# Tuning a minibinder against prefoldin subunit beta

The binder covers a mostly helical surface formed by the two ends of the target's chain, where hydrophobic side chains lie among charged and polar ones. The target is prefoldin subunit beta from a Candidatus Woesearchaeota archaeon.

Target sequence: MADLTKEQEDKIAQLQMFEQNLQGSLVQKQNLQAQLMEIESALNEVGNAETPYKIIGNIMVRTDKDSLKKDLEQKKEVIELRIKSLEKQEQNIKDKAKKTQTEVLEGMNK

Starting binder, 64 residues: MSEREVDEIIEAVEKEISGKSKRDRIRILTQLISQVAREIKKNGGSDKELLILLIRLRLMAIML

Predicted starting complex, target first:
Amino acid sequence: MADLTKEQEDKIAQLQMFEQNLQGSLVQKQNLQAQLMEIESALNEVGNAETPYKIIGNIMVRTDKDSLKKDLEQKKEVIELRIKSLEKQEQNIKDKAKKTQTEVLEGMNK
Amino acid sequence: MSEREVDEIIEAVEKEISGKSKRDRIRILTQLISQVAREIKKNGGSDKELLILLIRLRLMAIML
Repeated sequence: MADLTKEQEDKIAQLQMFEQNLQGSLVQKQNLQAQLMEIESALNEVGNAETPYKIIGNIMVRTDKDSLKKDLEQKKEVIELRIKSLEKQEQNIKDKAKKTQTEVLEGMNK
Repeated sequence: MSEREVDEIIEAVEKEISGKSKRDRIRILTQLISQVAREIKKNGGSDKELLILLIRLRLMAIML
């Protein structure tokens, strides 16, 4: 590259790295979104299932349905937080890339 | 390559990807970035405007 400073070369490499990181983040987010869809489908199925309850004396026995629903809701919450974290990271990458492009192009006389 | 030619290529790319899915836009931009990178390598990096084109295409792909 004719007449590039080391700083300019580093910024061009940073833009390539930002692109690669963003592509990796998007793939990871797609996987989490698929997991979220599976959990939401399972929650819907649990809500539709009839579960036998028995009353033994004054004690009501908790069903597998209630335990399963609680587990699924907890997993949903974790996955939603991970997706939100990735979306925040993606925006941060985009903001940095915009700044880096402006800096390198200004140094190259646009 | 000239500064005007870079602008014309960017405008043409924007028109070409307009209305396409995010997946198709990424594919088109990635292919173009690869082509420009190969051209820069072929010319030994001597064409400053080719470098500017690469940088602009890369940000376009990032901002999708």

The binder meets this surface mainly through its third helix. Every swap is made in the binder, and each candidate is compared with the incumbent, the best design so far. All structures and outcomes here are computed predictions, untested by experiment.

## I33V and L59Y

Swapping I to V at position 33 and L to Y at position 59 improves predicted binding. Position 33, in helix 2, only grazes target E19 either way. In helix 3, Y59 rests against target A97, K98 and Q101, as leucine does, while binder I55 loses touch with Q101. The ring may cover this patch better, though neither swap is tested alone. Both carry forward.

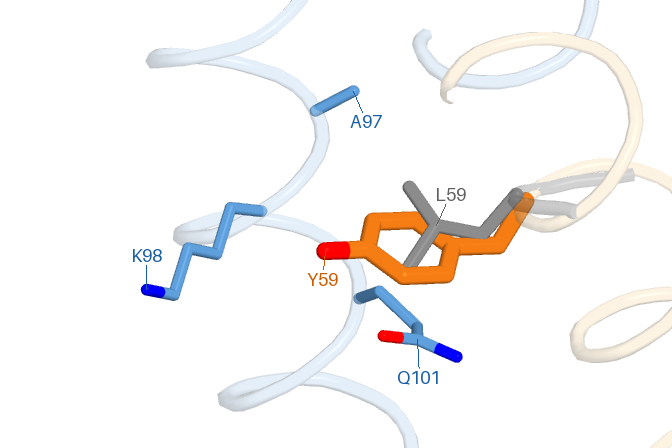
L59Y beside target A97, K98 and Q101, with the old side chain gray, the new one orange and target residues blue. These views use one predicted model apiece and draw its polar contacts as dashes; some don't hold up in repeat predictions, and the text doesn't count them.

## R58E and I62K

For R to E at position 58 and I to K at position 62, the prediction is severely impaired binding. In the incumbent's third helix, R58 lies along target L15 and Q16 and forms a salt bridge with E19, while I62 nestles among target E19, L22, K94 and A97. The candidate cannot be reliably placed. Plausibly, glutamate repels E19 and lysine brings charge into a partly hydrophobic site.

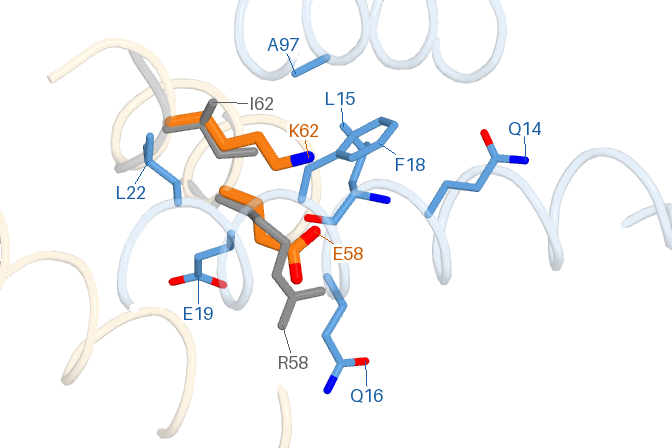
R58E and I62K laid onto the incumbent's pose, near target L15, E19, L22 and A97.

## I55V and R58K

Upon swapping I to V at position 55 and R to K at position 58, the complex is expected to form far less readily. Binder I55 normally sits against hydrophobic target residues I12, V104, L105 and M108. Both swaps preserve chemical character, yet no dependable binding arrangement emerges, suggesting that reach or shape matters at one or both sites.

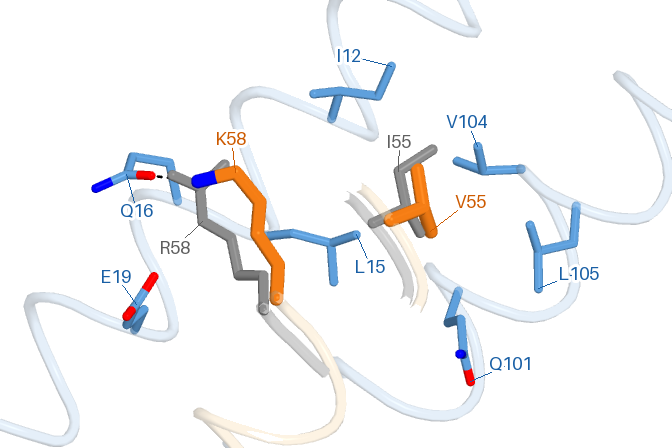
I55V and R58K with target I12, E19, V104 and L105.

## L51I and A61H

The sequence containing L to I at position 51 and A to H at position 61 is predicted to bind more tightly. In helix 3, I51 keeps target M108 but gives up M1 and L4. Where alanine hardly reaches the target, H61 hydrogen-bonds to E19 and leans on Q23. These new contacts offer a likely explanation, although I51 may contribute. This candidate becomes the incumbent.

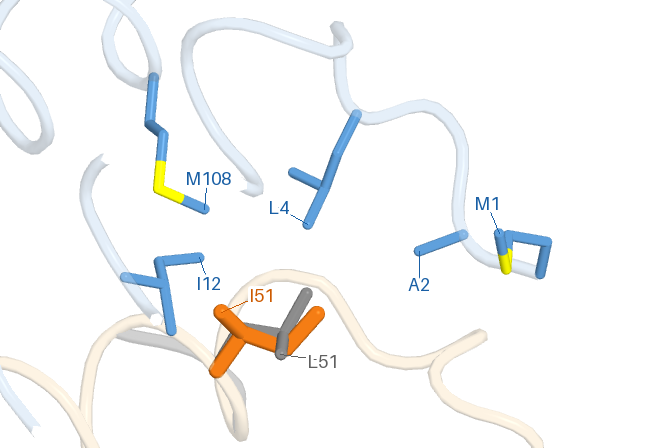
L51I with target M1, L4 and M108.

## I55V, Y59S and M63I

Consider I to V at position 55, Y to S at position 59 and M to I at position 63. Predicted affinity is sharply lowered, and the binder's placement becomes uncertain. The original side chains line a target helix from K94, touched by binder M63, to L105. Shortening all three probably leaves gaps along it.

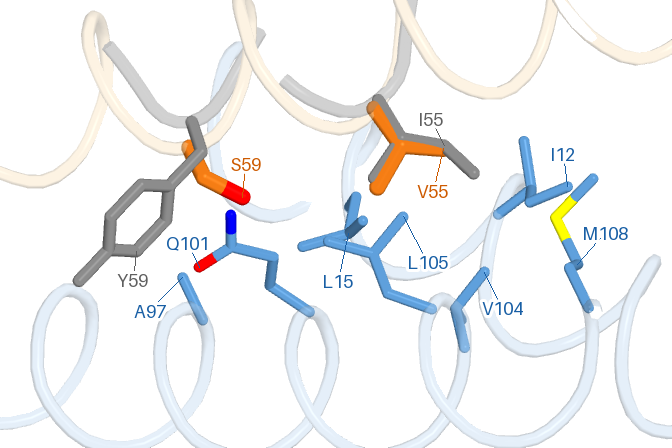
I55V and Y59S with target I12, A97, Q101 and L105.

## G45E and R58Q

When you swap G to E at position 45 and R to Q at position 58, modelled affinity falls steeply. Loop position 45 keeps its backbone hydrogen bond to target A2 but now puts a negative charge near target E9. Q58 loses the salt bridge and merely brushes the surface. Either change could be costly.

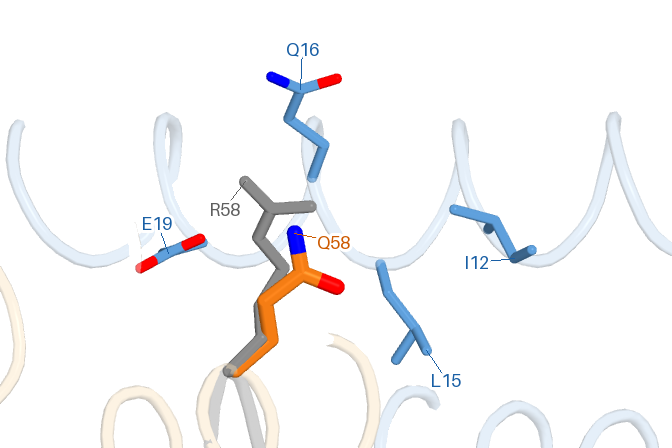
R58Q with target I12, L15, Q16 and E19.

## R58Y and H61N

Swapping R to Y at position 58 and H to N at position 61 greatly reduces predicted binding. Y58 still covers target L15, Q16 and E19. N61 keeps a hydrogen bond to E19 but loses target Q23, which now bonds to binder T30. With so much contact preserved, the missing positive charge is a reasonable suspect.

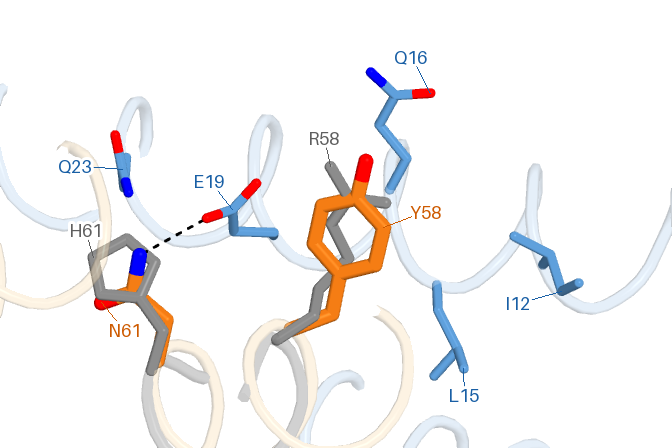
R58Y and H61N with target L15, Q16, E19 and Q23.

## Y59S and I62K

For Y to S at position 59 and I to K at position 62, computed binding is badly impaired, with no trustworthy placement. Serine is probably too small for tyrosine's patch around target Q101, and lysine may sit poorly between hydrophobic L22 and positive K94 on the target.

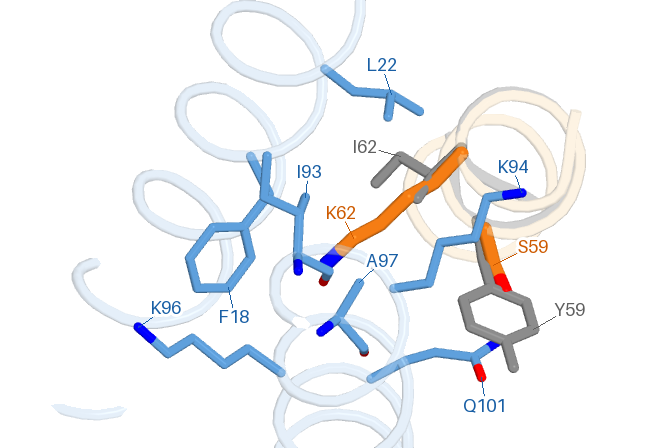
Y59S and I62K laid onto the incumbent's pose, near target L22, K94, A97 and Q101.

## Y59L and H61A

Upon swapping Y to L at position 59 and H to A at position 61, the complex is predicted to form less readily. Leucine touches the same target residues as tyrosine, and binder I55 regains target Q101. Alanine, however, forfeits the hydrogen bond to target E19 and the contact with Q23, which may explain part of the decline.

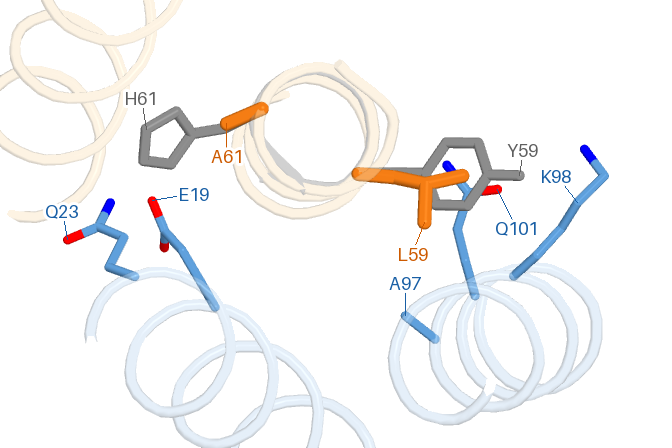
Y59L and H61A with target E19, Q23, A97, K98 and Q101.

## Y59H, I62F and M63I

The sequence containing Y to H at position 59, I to F at position 62 and M to I at position 63 is expected to bind far more loosely. Without a credible complex, its contacts are unknown. Phenylalanine might crowd the space between target L22 and A97, but the other swaps could also disturb packing from target K94 to Q101.

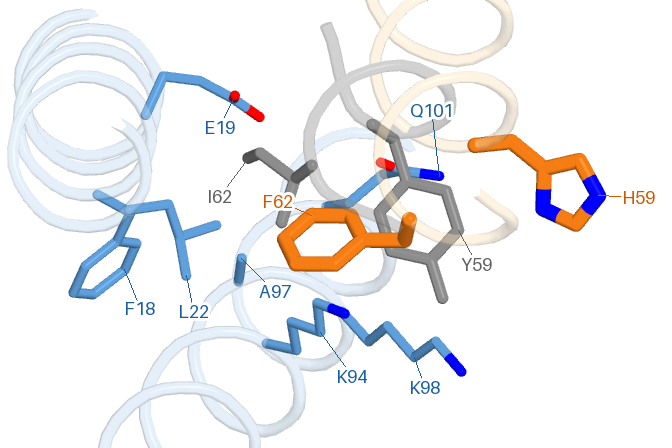
Y59H and I62F with target L22, K94, A97 and Q101.

## T30K, S46K and L64V

Consider T to K at position 30, S to K at position 46 and L to V at position 64. Predicted affinity is raised. Position 30, in helix 2, has no lasting target contact either way. In the loop, K46 lies against target M1, whereas serine only skims A2. Terminal V64 loses a backbone hydrogen bond to target K94. The M1 contact may outweigh that loss, or added positive charge may suit the target's glutamates. All three swaps carry forward.

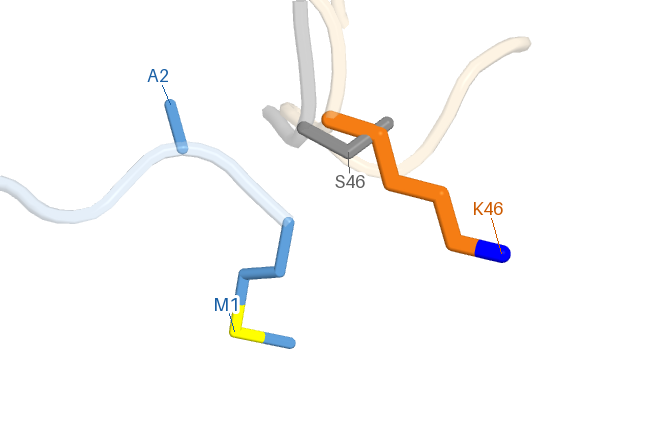
S46K with target M1 and A2.

## V33I and I51E

When you swap V to I at position 33 and I to E at position 51, computed affinity plunges and the binder has no reliable placement. Binder V33 scarcely meets target E19, but I51 rests on M108. A carboxylate beside that methionine would plausibly pay for shedding water without gaining a partner.

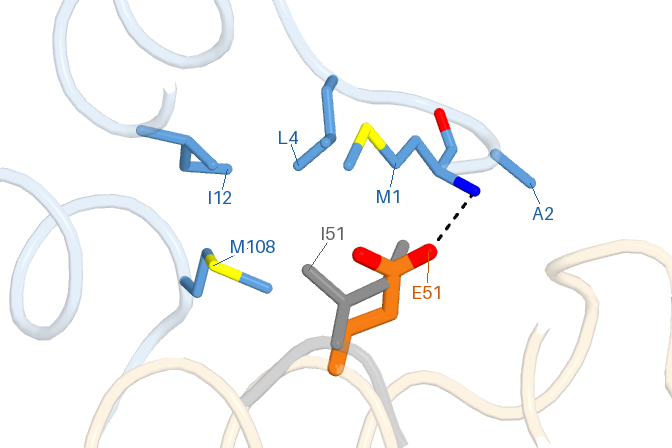
I51E with target M1, L4, I12 and M108.

## R58S and H61Q

Swapping R to S at position 58 and H to Q at position 61 strongly reduces predicted binding. S58 makes no persistent contact, and Q61 touches target E19 without a hydrogen bond. Elsewhere, binder G45 loses target A2, and binder I62 trades target L22 for L15. Losing both polar links to E19 may let the binder slip.

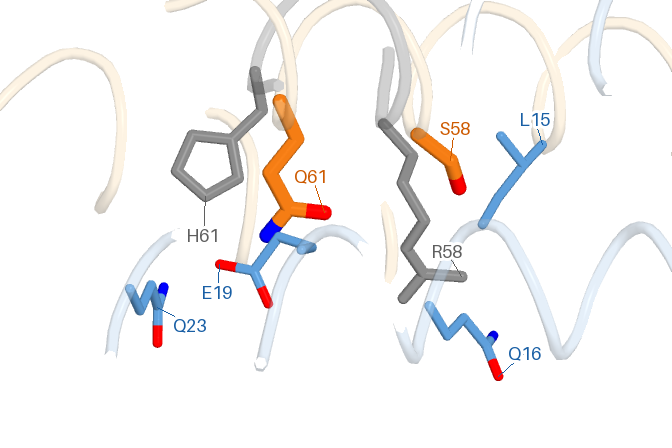
R58S and H61Q with target L15, Q16, E19 and Q23.

## I52S and Y59L

For I to S at position 52 and Y to L at position 59, the prediction is impaired binding. Serine largely surrenders isoleucine's hold on target L105 and M108, while L59 keeps tyrosine's neighbors. Binder I55 and R56 pick up target Q101 and L105 respectively, apparently too little to make up for the smaller side chains.

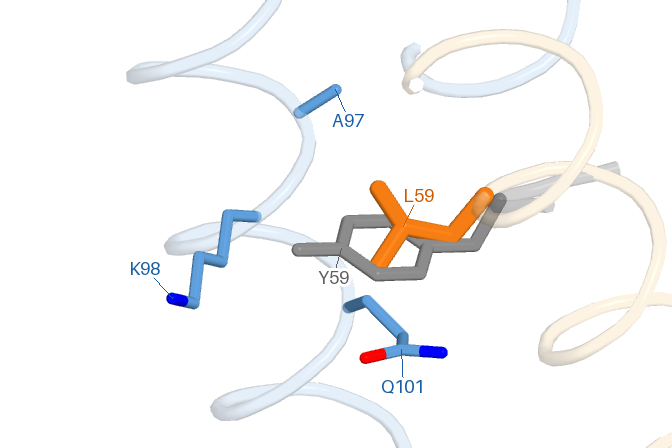
Y59L with target A97, K98 and Q101.

## I62V and V64A

Upon swapping I to V at position 62 and V to A at position 64, the modelled complex forms far less readily. V62 retains target E19, L22 and K94 but loses A97, and A64 gives up a faint touch on K94. These modest changes hint at a need for an exact fit at position 62, without fully explaining so large a drop.

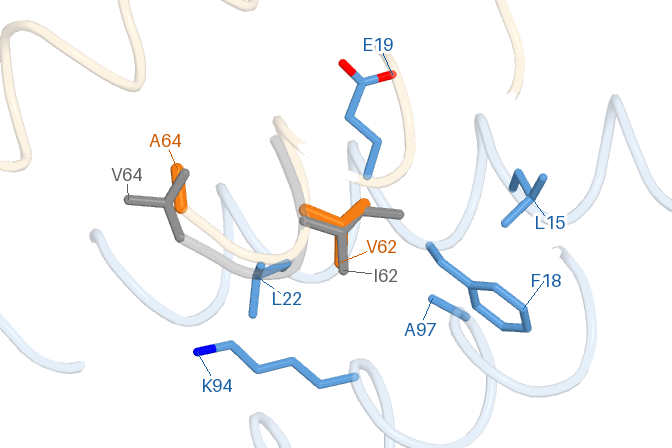
I62V and V64A with target E19, L22, K94 and A97.

## V33I, K46S and I51L

The sequence containing V to I at position 33, K to S at position 46 and I to L at position 51 is predicted to bind much more loosely. S46 nearly lets go of target M1, while I33 still grazes E19 and L51 still meets M108. The weaker loop contact may contribute, but the size of the loss is not evident from the contacts.

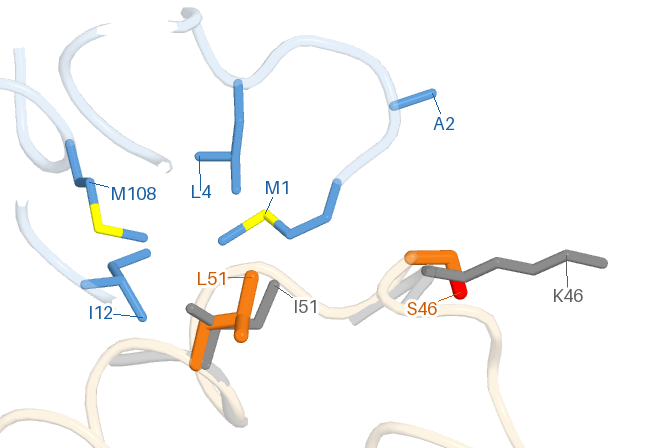
K46S and I51L with target M1, A2 and M108.

## What this target wants

The best design is the last incumbent, carrying K30, V33, K46, I51, Y59, H61 and V64. It is predicted to bind far better than the start, with a confidently modelled interface.

Final sequence: MSEREVDEIIEAVEKEISGKSKRDRIRILKQLVSQVAREIKKNGGKDKELIILLIRLRYMHIMV

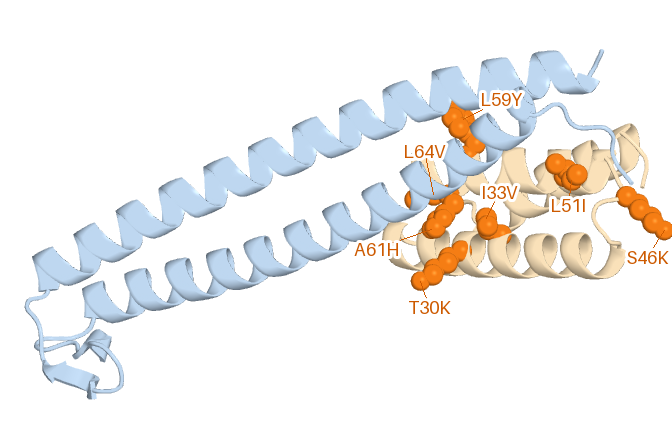
The final complex, with the target pale blue, the binder pale orange and side chains that differ from the start as orange spheres.

The predictions favor a third helix with a closely fitted hydrophobic face: isoleucines at 51, 52 and 55 against the target patch around L105 and M108, tyrosine at 59 over target A97, K98 and Q101, and isoleucine at 62 between target L22 and A97. Alongside, they favor arginine at 58 and histidine at 61 engaging target E19, and a loop whose G45 and K46 meet the target's N terminus.

Because the swaps come in groups, each single preference is an inference. On that basis, avoid replacing R58, even with lysine, putting charge at 51 or 62, or shrinking the side chains at 52, 55, 59 and 62.